Researcher: The target is a PadR family transcriptional regulator from Entomoplasmatales: MIILDLLRKQDYYAYELNKILNKFISINESTAYAIFKKLVDKGFVSYYLAESNNGPVRKYYKITKIGLMQLEEYLKNWEEFINSVQKFINENK

The starting minibinder is: SESEQVDVIVRKAGGDLYALARSLFAEAAILLLLSEPGDSARVRRKADRLASRVLAEYARRYGPGSRRYRPAEFVARAFLLYVDRQLAAR

Backbone model:
Amino acid sequence: MIILDLLRKQDYYAYELNKILNKFISINESTAYAIFKKLVDKGFVSYYLAESNNGPVRKYYKITKIGLMQLEEYLKNWEEFINSVQKFINENK
Amino acid sequence: SESEQVDVIVRKAGGDLYALARSLFAEAAILLLLSEPGDSARVRRKADRLASRVLAEYARRYGPGSRRYRPAEFVARAFLLYVDRQLAAR
Repeated sequence: MIILDLLRKQDYYAYELNKILNKFISINESTAYAIFKKLVDKGFVSYYLAESNNGPVRKYYKITKIGLMQLEEYLKNWEEFINSVQKFINENK
Repeated sequence: SESEQVDVIVRKAGGDLYALARSLFAEAAILLLLSEPGDSARVRRKADRLASRVLAEYARRYGPGSRRYRPAEFVARAFLLYVDRQLAAR
């Protein structure tokens, strides 16, 4: 879901996304690849090939309309989850 | 590796229940994303194992009777209930 939030704001070069993800989650390349592949397969993300100013054609990821809808559902689920945790914290000070 | 994953989760969270909740929710999202609809039992077993390893690491670091262990147990249970709810919705 971090990936979808980043892509909501702008398109990213695949190498850049992998670097950003490693700041938040310690994952290996094969896991990152599986996540990206699944997001594309589910239609949450698409990619396109574009020439880089600094080199050969690069693959860029872009969030889809379906992906934006899924991000909204994820954020709603997160709020529900964290509210449950907050209630426990408040009750067990 | 799984041991490394658990170590990172517990180390980053420590006594911060929000950080633990954030880490586990992110892991749930990854598990659910990478699964097929027919894999509910497999996803649930992976979630159980992750929760168990996280709690074992808290027991190892802080002691099973520590003030950090009980709240971590609650967060782990909430994580498993969330996973169960999501699997049922699919």

Modeller: Every structure and outcome here is a computed prediction, not a measurement.

Researcher: The first trial changes binder alanines 21 and 29 to isoleucine. What happens?

Modeller: Both sit on helix 2, Ala21 against target Phe81 and Val85, Ala29 against Tyr74. The pair is expected to hurt. No reliable pose emerges; crowding is plausible, but neither substitution is isolated.

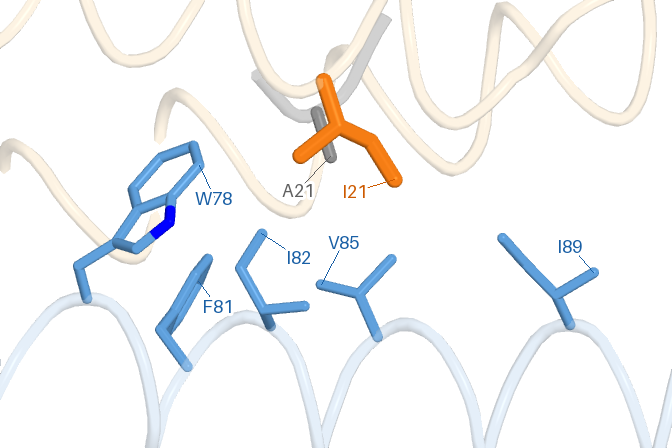
Alanine 21 to isoleucine near target Phe81 and Val85, with the old side chain gray, the new orange and target residues blue. In every panel, a dashed line is a polar contact in that particular model; some don't hold up in repeat predictions, and the text doesn't count them.

Researcher: What about phenylalanine 74 to asparagine, on binder helix 4?

Modeller: The ring rests on target Phe88. Predicted binding is about the same, so the parent, our best design so far, stays. Binder Asn74 and Ala78 now meet Phe88, suggesting the ring is dispensable.

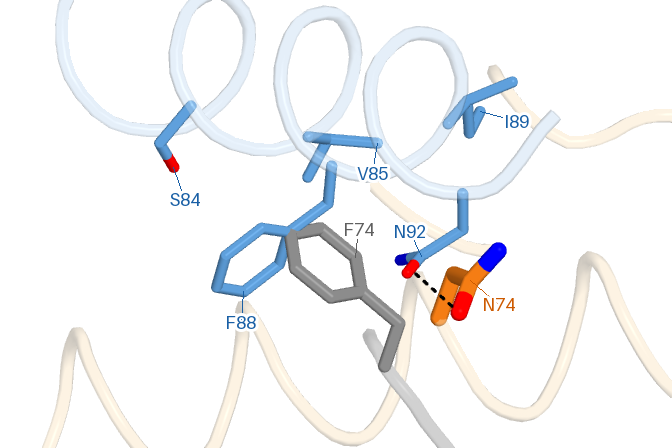
Phenylalanine 74 to asparagine, beside target Phe88.

Researcher: And glutamate 27 to aspartate with leucine 33 to glutamate?

Modeller: On helix 2, Glu27 grazes target Ile25, while Leu33 nestles among Ile35, Lys38, Leu39 and Lys42. This is a poorer predicted binder, with no dependable placement. Despite the lysines, that partly greasy site may disfavor a charge, though Asp27 could contribute.

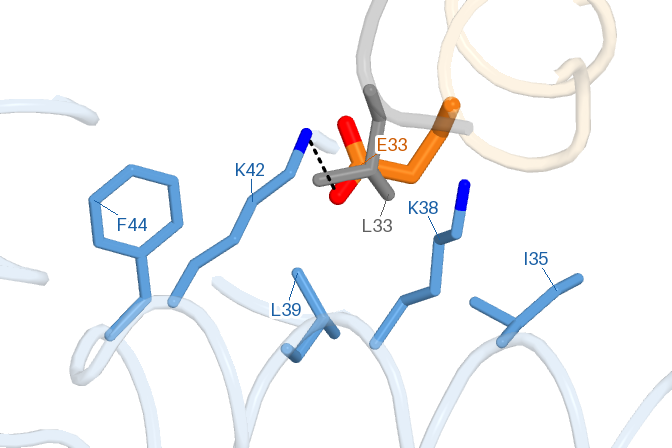
Leucine 33 to glutamate, among target Ile35, Lys38, Leu39 and Lys42.

Researcher: Alanine 21 to tryptophan with phenylalanine 74 to asparagine?

Modeller: Ala21 meets target Phe81 and Val85, and Phe74 meets target Phe88. The variant is predicted to bind worse, and its pose is uncertain. Since Asn74 alone is neutral, tryptophan is probably too bulky here.

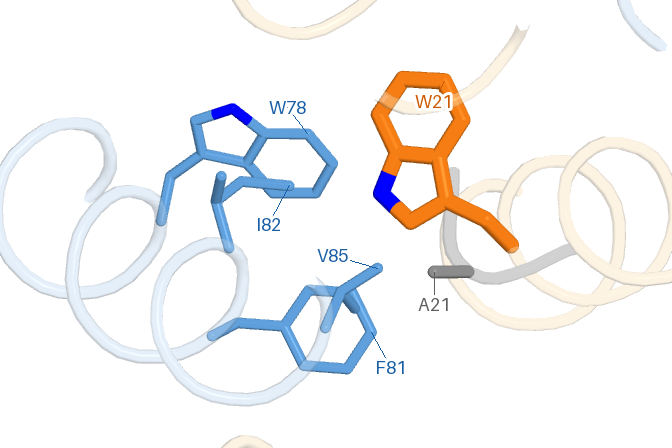
Alanine 21 to tryptophan, near target Phe81 and Val85.

Researcher: How does phenylalanine 25 to valine fare?

Modeller: This helix 2 ring lies among target Tyr74, Asn77, Trp78 and Phe81. Replacing it is expected to hurt. The new contacts are unresolved, but valine is presumably too short to span that aromatic surface.

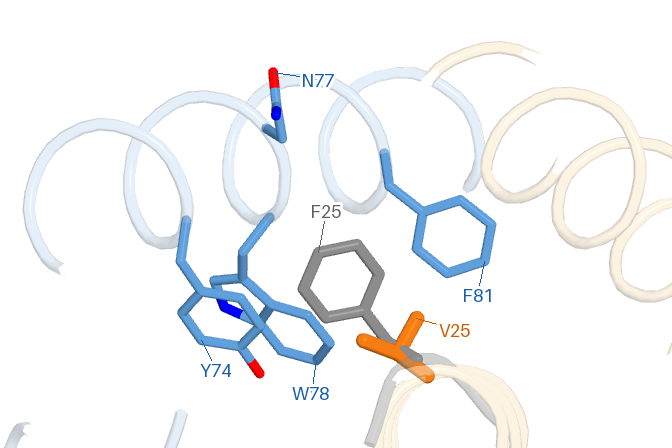
Phenylalanine 25 to valine, facing target Tyr74, Asn77, Trp78 and Phe81.

Researcher: And leucine 33 to alanine, alone?

Modeller: That trims the side chain touching target Ile35, Lys38, Leu39 and Lys42. Predicted binding worsens, leaving the starting design as parent. There is no trustworthy pose, but both replacements here suggest a need for nonpolar bulk.

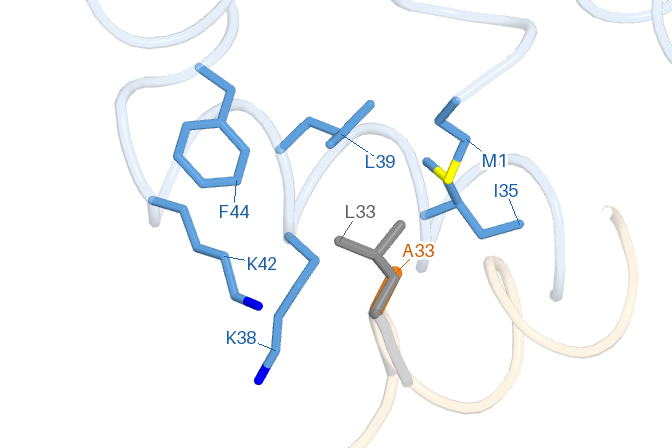
Leucine 33 to alanine, near target Ile35 and Leu39.

Researcher: Next, valine 8 to phenylalanine with phenylalanine 74 to alanine?

Modeller: Val8, on helix 1, skims target Ser26; Phe74 contacts target Phe88. This is a better predicted binder and becomes the parent. Phe8 covers target Phe24, Ile25 and Ser26, while Ala74 meets target Phe88 and Ile89. The broader helix 1 contact may explain it, though other contacts shift and neither substitution is tested alone.

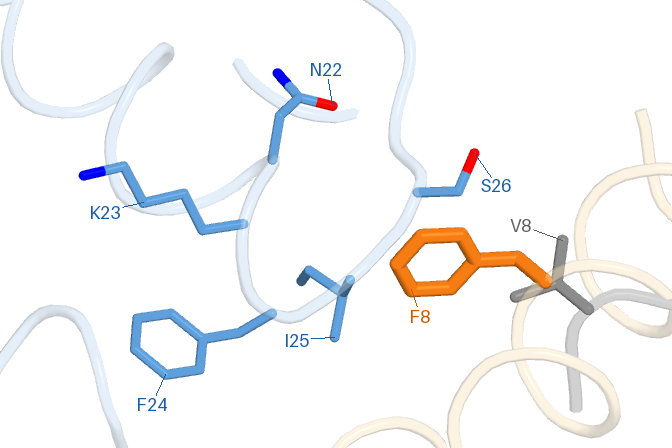
Valine 8 to phenylalanine, beside target Phe24, Ile25 and Ser26.

Researcher: What does arginine 77 to lysine do?

Modeller: From helix 4, Arg77 leans on target Phe88 and forms a salt bridge with Glu91. Predicted binding hardly moves, so arginine stays. Lysine keeps the Phe88 contact without the bridge, which therefore seems to add little.

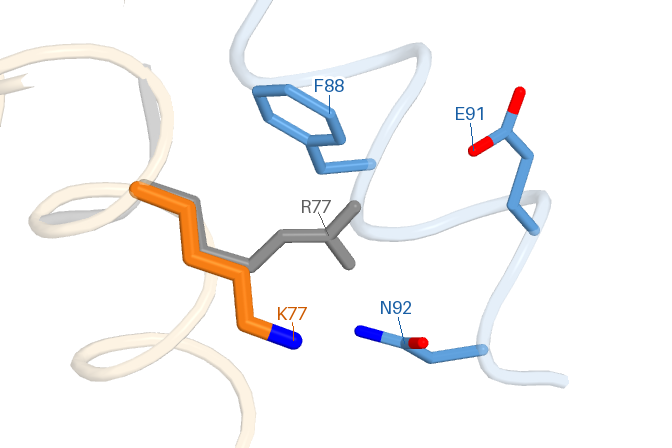
Arginine 77 to lysine, near target Phe88 and Glu91.

Researcher: Phenylalanine 8 to methionine with leucine 17 to methionine?

Modeller: Phe8 covers target Phe24 through Ser26; Leu17, on helix 2, touches target Val85 and Ile89. No clear change is expected, and neither is kept. Met8 only brushes Ser26 and Met17 retains Ile89, but contacts gained by binder Tyr18 and Ala21 may compensate.

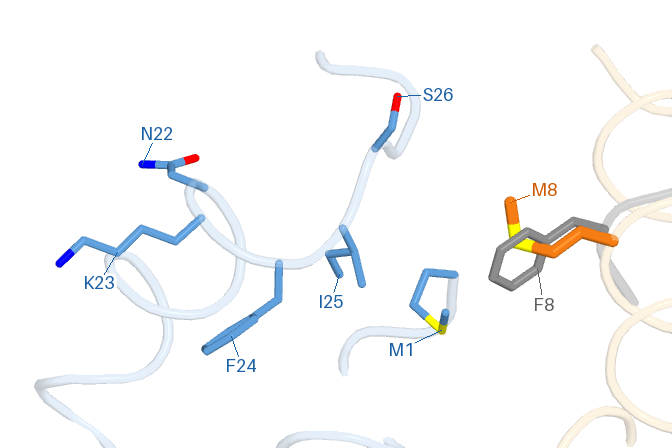
Phenylalanine 8 to methionine, near target Phe24 and Ser26.

Researcher: What about alanine 29 to glutamine?

Modeller: In this parent, Ala29 has no consistent partner. The substitution is expected to help and is carried forward. Glutamine just reaches target Met1 and Tyr74, while binder Tyr82 loses its hydrogen bond to target Asn77. These contacts don't readily explain the gain.

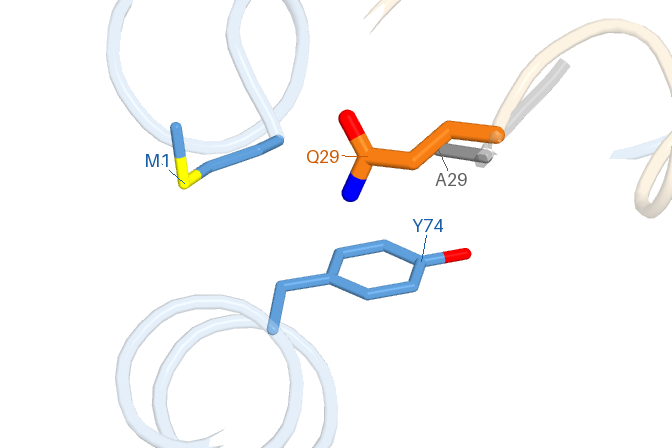
Alanine 29 to glutamine, near target Met1 and Tyr74.

Researcher: And alanine 26 to asparagine, also on helix 2?

Modeller: Ala26 lightly touches target Ile2 and Ile25. The variant is predicted to bind better and takes over as parent. Asparagine sits more fully against both, so its extra reach may be the reason.

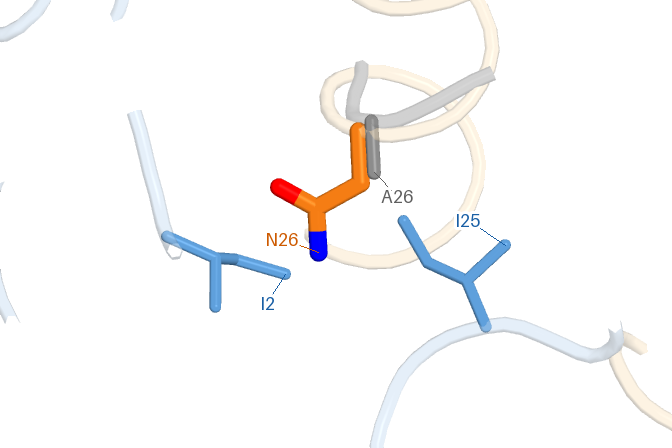
Alanine 26 to asparagine, beside target Ile2 and Ile25.

Researcher: Lysine 12 to glutamate with tyrosine 18 to phenylalanine?

Modeller: Lys12, on helix 1, hydrogen-bonds to the target's Lys23 backbone and lies against Phe24. Tyr18, on helix 2, meets target Trp78 and Ile82. Together the substitutions are expected to hurt, and are dropped. Phe18 keeps both partners, whereas Glu12 disengages, probably because glutamate cannot donate that hydrogen bond.

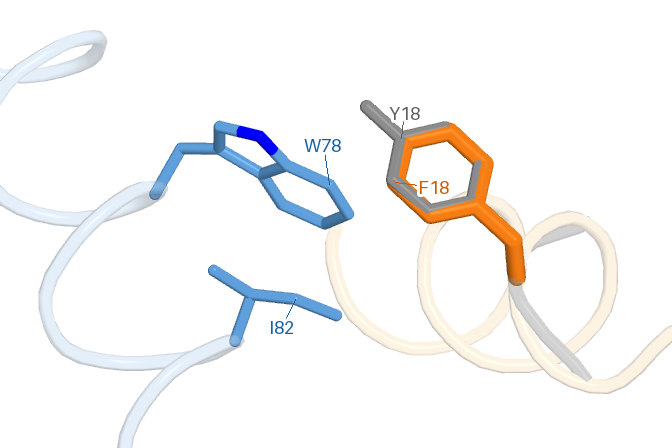
Tyrosine 18 to phenylalanine, beside target Trp78 and Ile82.

Researcher: How about isoleucine 30 to methionine with arginine 70 to glutamine?

Modeller: Ile30, on helix 2, contacts target Ile25 and Ile35; Arg70, on helix 4, contacts target Asn92. Predicted binding stays level, so the parent stands. Methionine adds target Ile27 and glutamine hydrogen-bonds to the target's Ile89 backbone, without evident benefit.

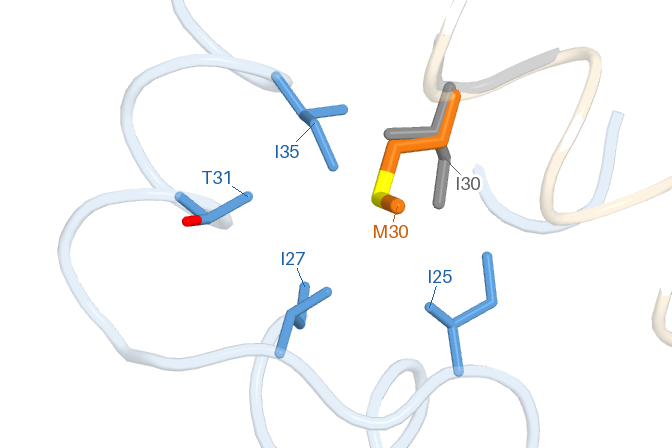
Isoleucine 30 to methionine, among target Ile25, Ile27 and Ile35.

Researcher: And isoleucine 30 to valine?

Modeller: This shortens the side chain between target Ile25 and Ile35. It is a comparable predicted binder, and isoleucine remains. Valine holds only Ile35, suggesting the site tolerates several nonpolar sizes.

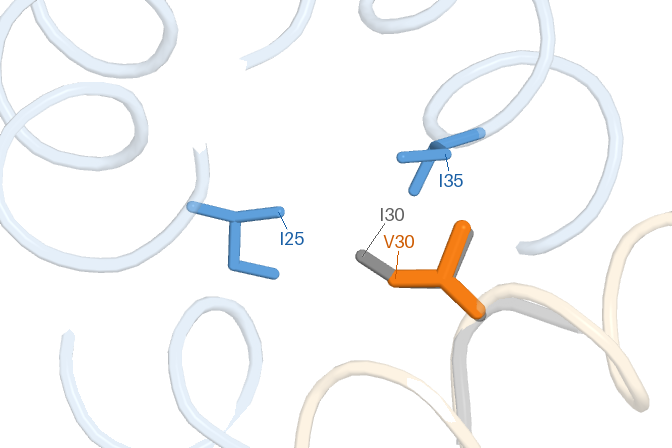
Isoleucine 30 to valine, near target Ile25 and Ile35.

Researcher: Leucine 17 to proline with glutamine 29 to tyrosine?

Modeller: Leu17 currently touches target Ile89, and Gln29 target Tyr74. The pair is predicted to bind better, and both are kept. Pro17 retains Ile89, while Tyr29 lies against target Met1 and Tyr74 and hydrogen-bonds to Gln70. Binder Tyr18 also gains target Val85 and Ile89. Tyrosine's ring and hydroxyl may suit its site, or proline may adjust helix 2; this trial cannot separate them.

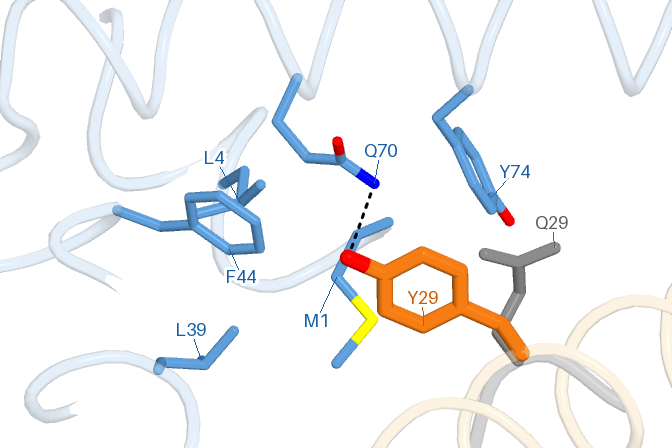
Glutamine 29 to tyrosine, among target Met1, Gln70 and Tyr74.

Researcher: What about phenylalanine 8 to leucine with lysine 12 to glutamate?

Modeller: Phe8 covers target Phe24 through Ser26, and Lys12 engages target Lys23 and Phe24. The result is a poorer predicted binder and is set aside. Leu8 merely grazes target Ile25 and Ser26, and Glu12 again lacks a steady partner, so helix 1 probably loses its hold.

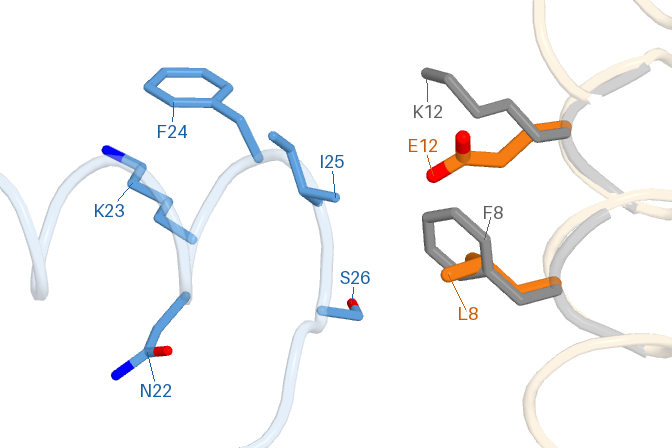
Phenylalanine 8 to leucine and lysine 12 to glutamate, near target Lys23 through Ser26.

Researcher: Which design is best overall?

Modeller: The one carrying Phe8, Pro17, Asn26, Tyr29 and Ala74. It is predicted to bind far better than the start, with a confidently modelled interface: SESEQVDFIVRKAGGDPYALARSLFNEAYILLLLSEPGDSARVRRKADRLASRVLAEYARRYGPGSRRYRPAEAVARAFLLYVDRQLAAR

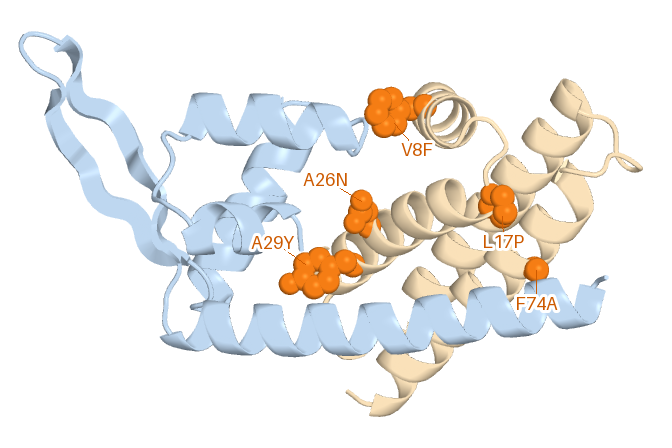
The final complex, with the target pale blue, the binder pale orange and side chains that differ from the start as orange spheres.

Researcher: So what does this target want from a binder?

Modeller: The predictions favor a largely nonpolar face on binder helix 2: a small residue at 21 against target Phe81 and Val85, an aromatic at 25 among the target's rings, and leucine at 33 beside target Leu39. Binder position 30 accepts isoleucine, valine or methionine. In the best design, Asn26 and Tyr29 add hydrogen bonds to target Tyr74 and Gln70, respectively.

On helix 1, they favor Phe8 against target Phe24 through Ser26, with Lys12 bonding to the neighboring backbone. Helix 4 covers target Phe88 and seems more forgiving at binder positions 70, 74 and 77. The predictions argue against bulk at binder position 21, shrinking 25 or 33, and glutamate at 12 or 33, though those glutamates appear only alongside other substitutions.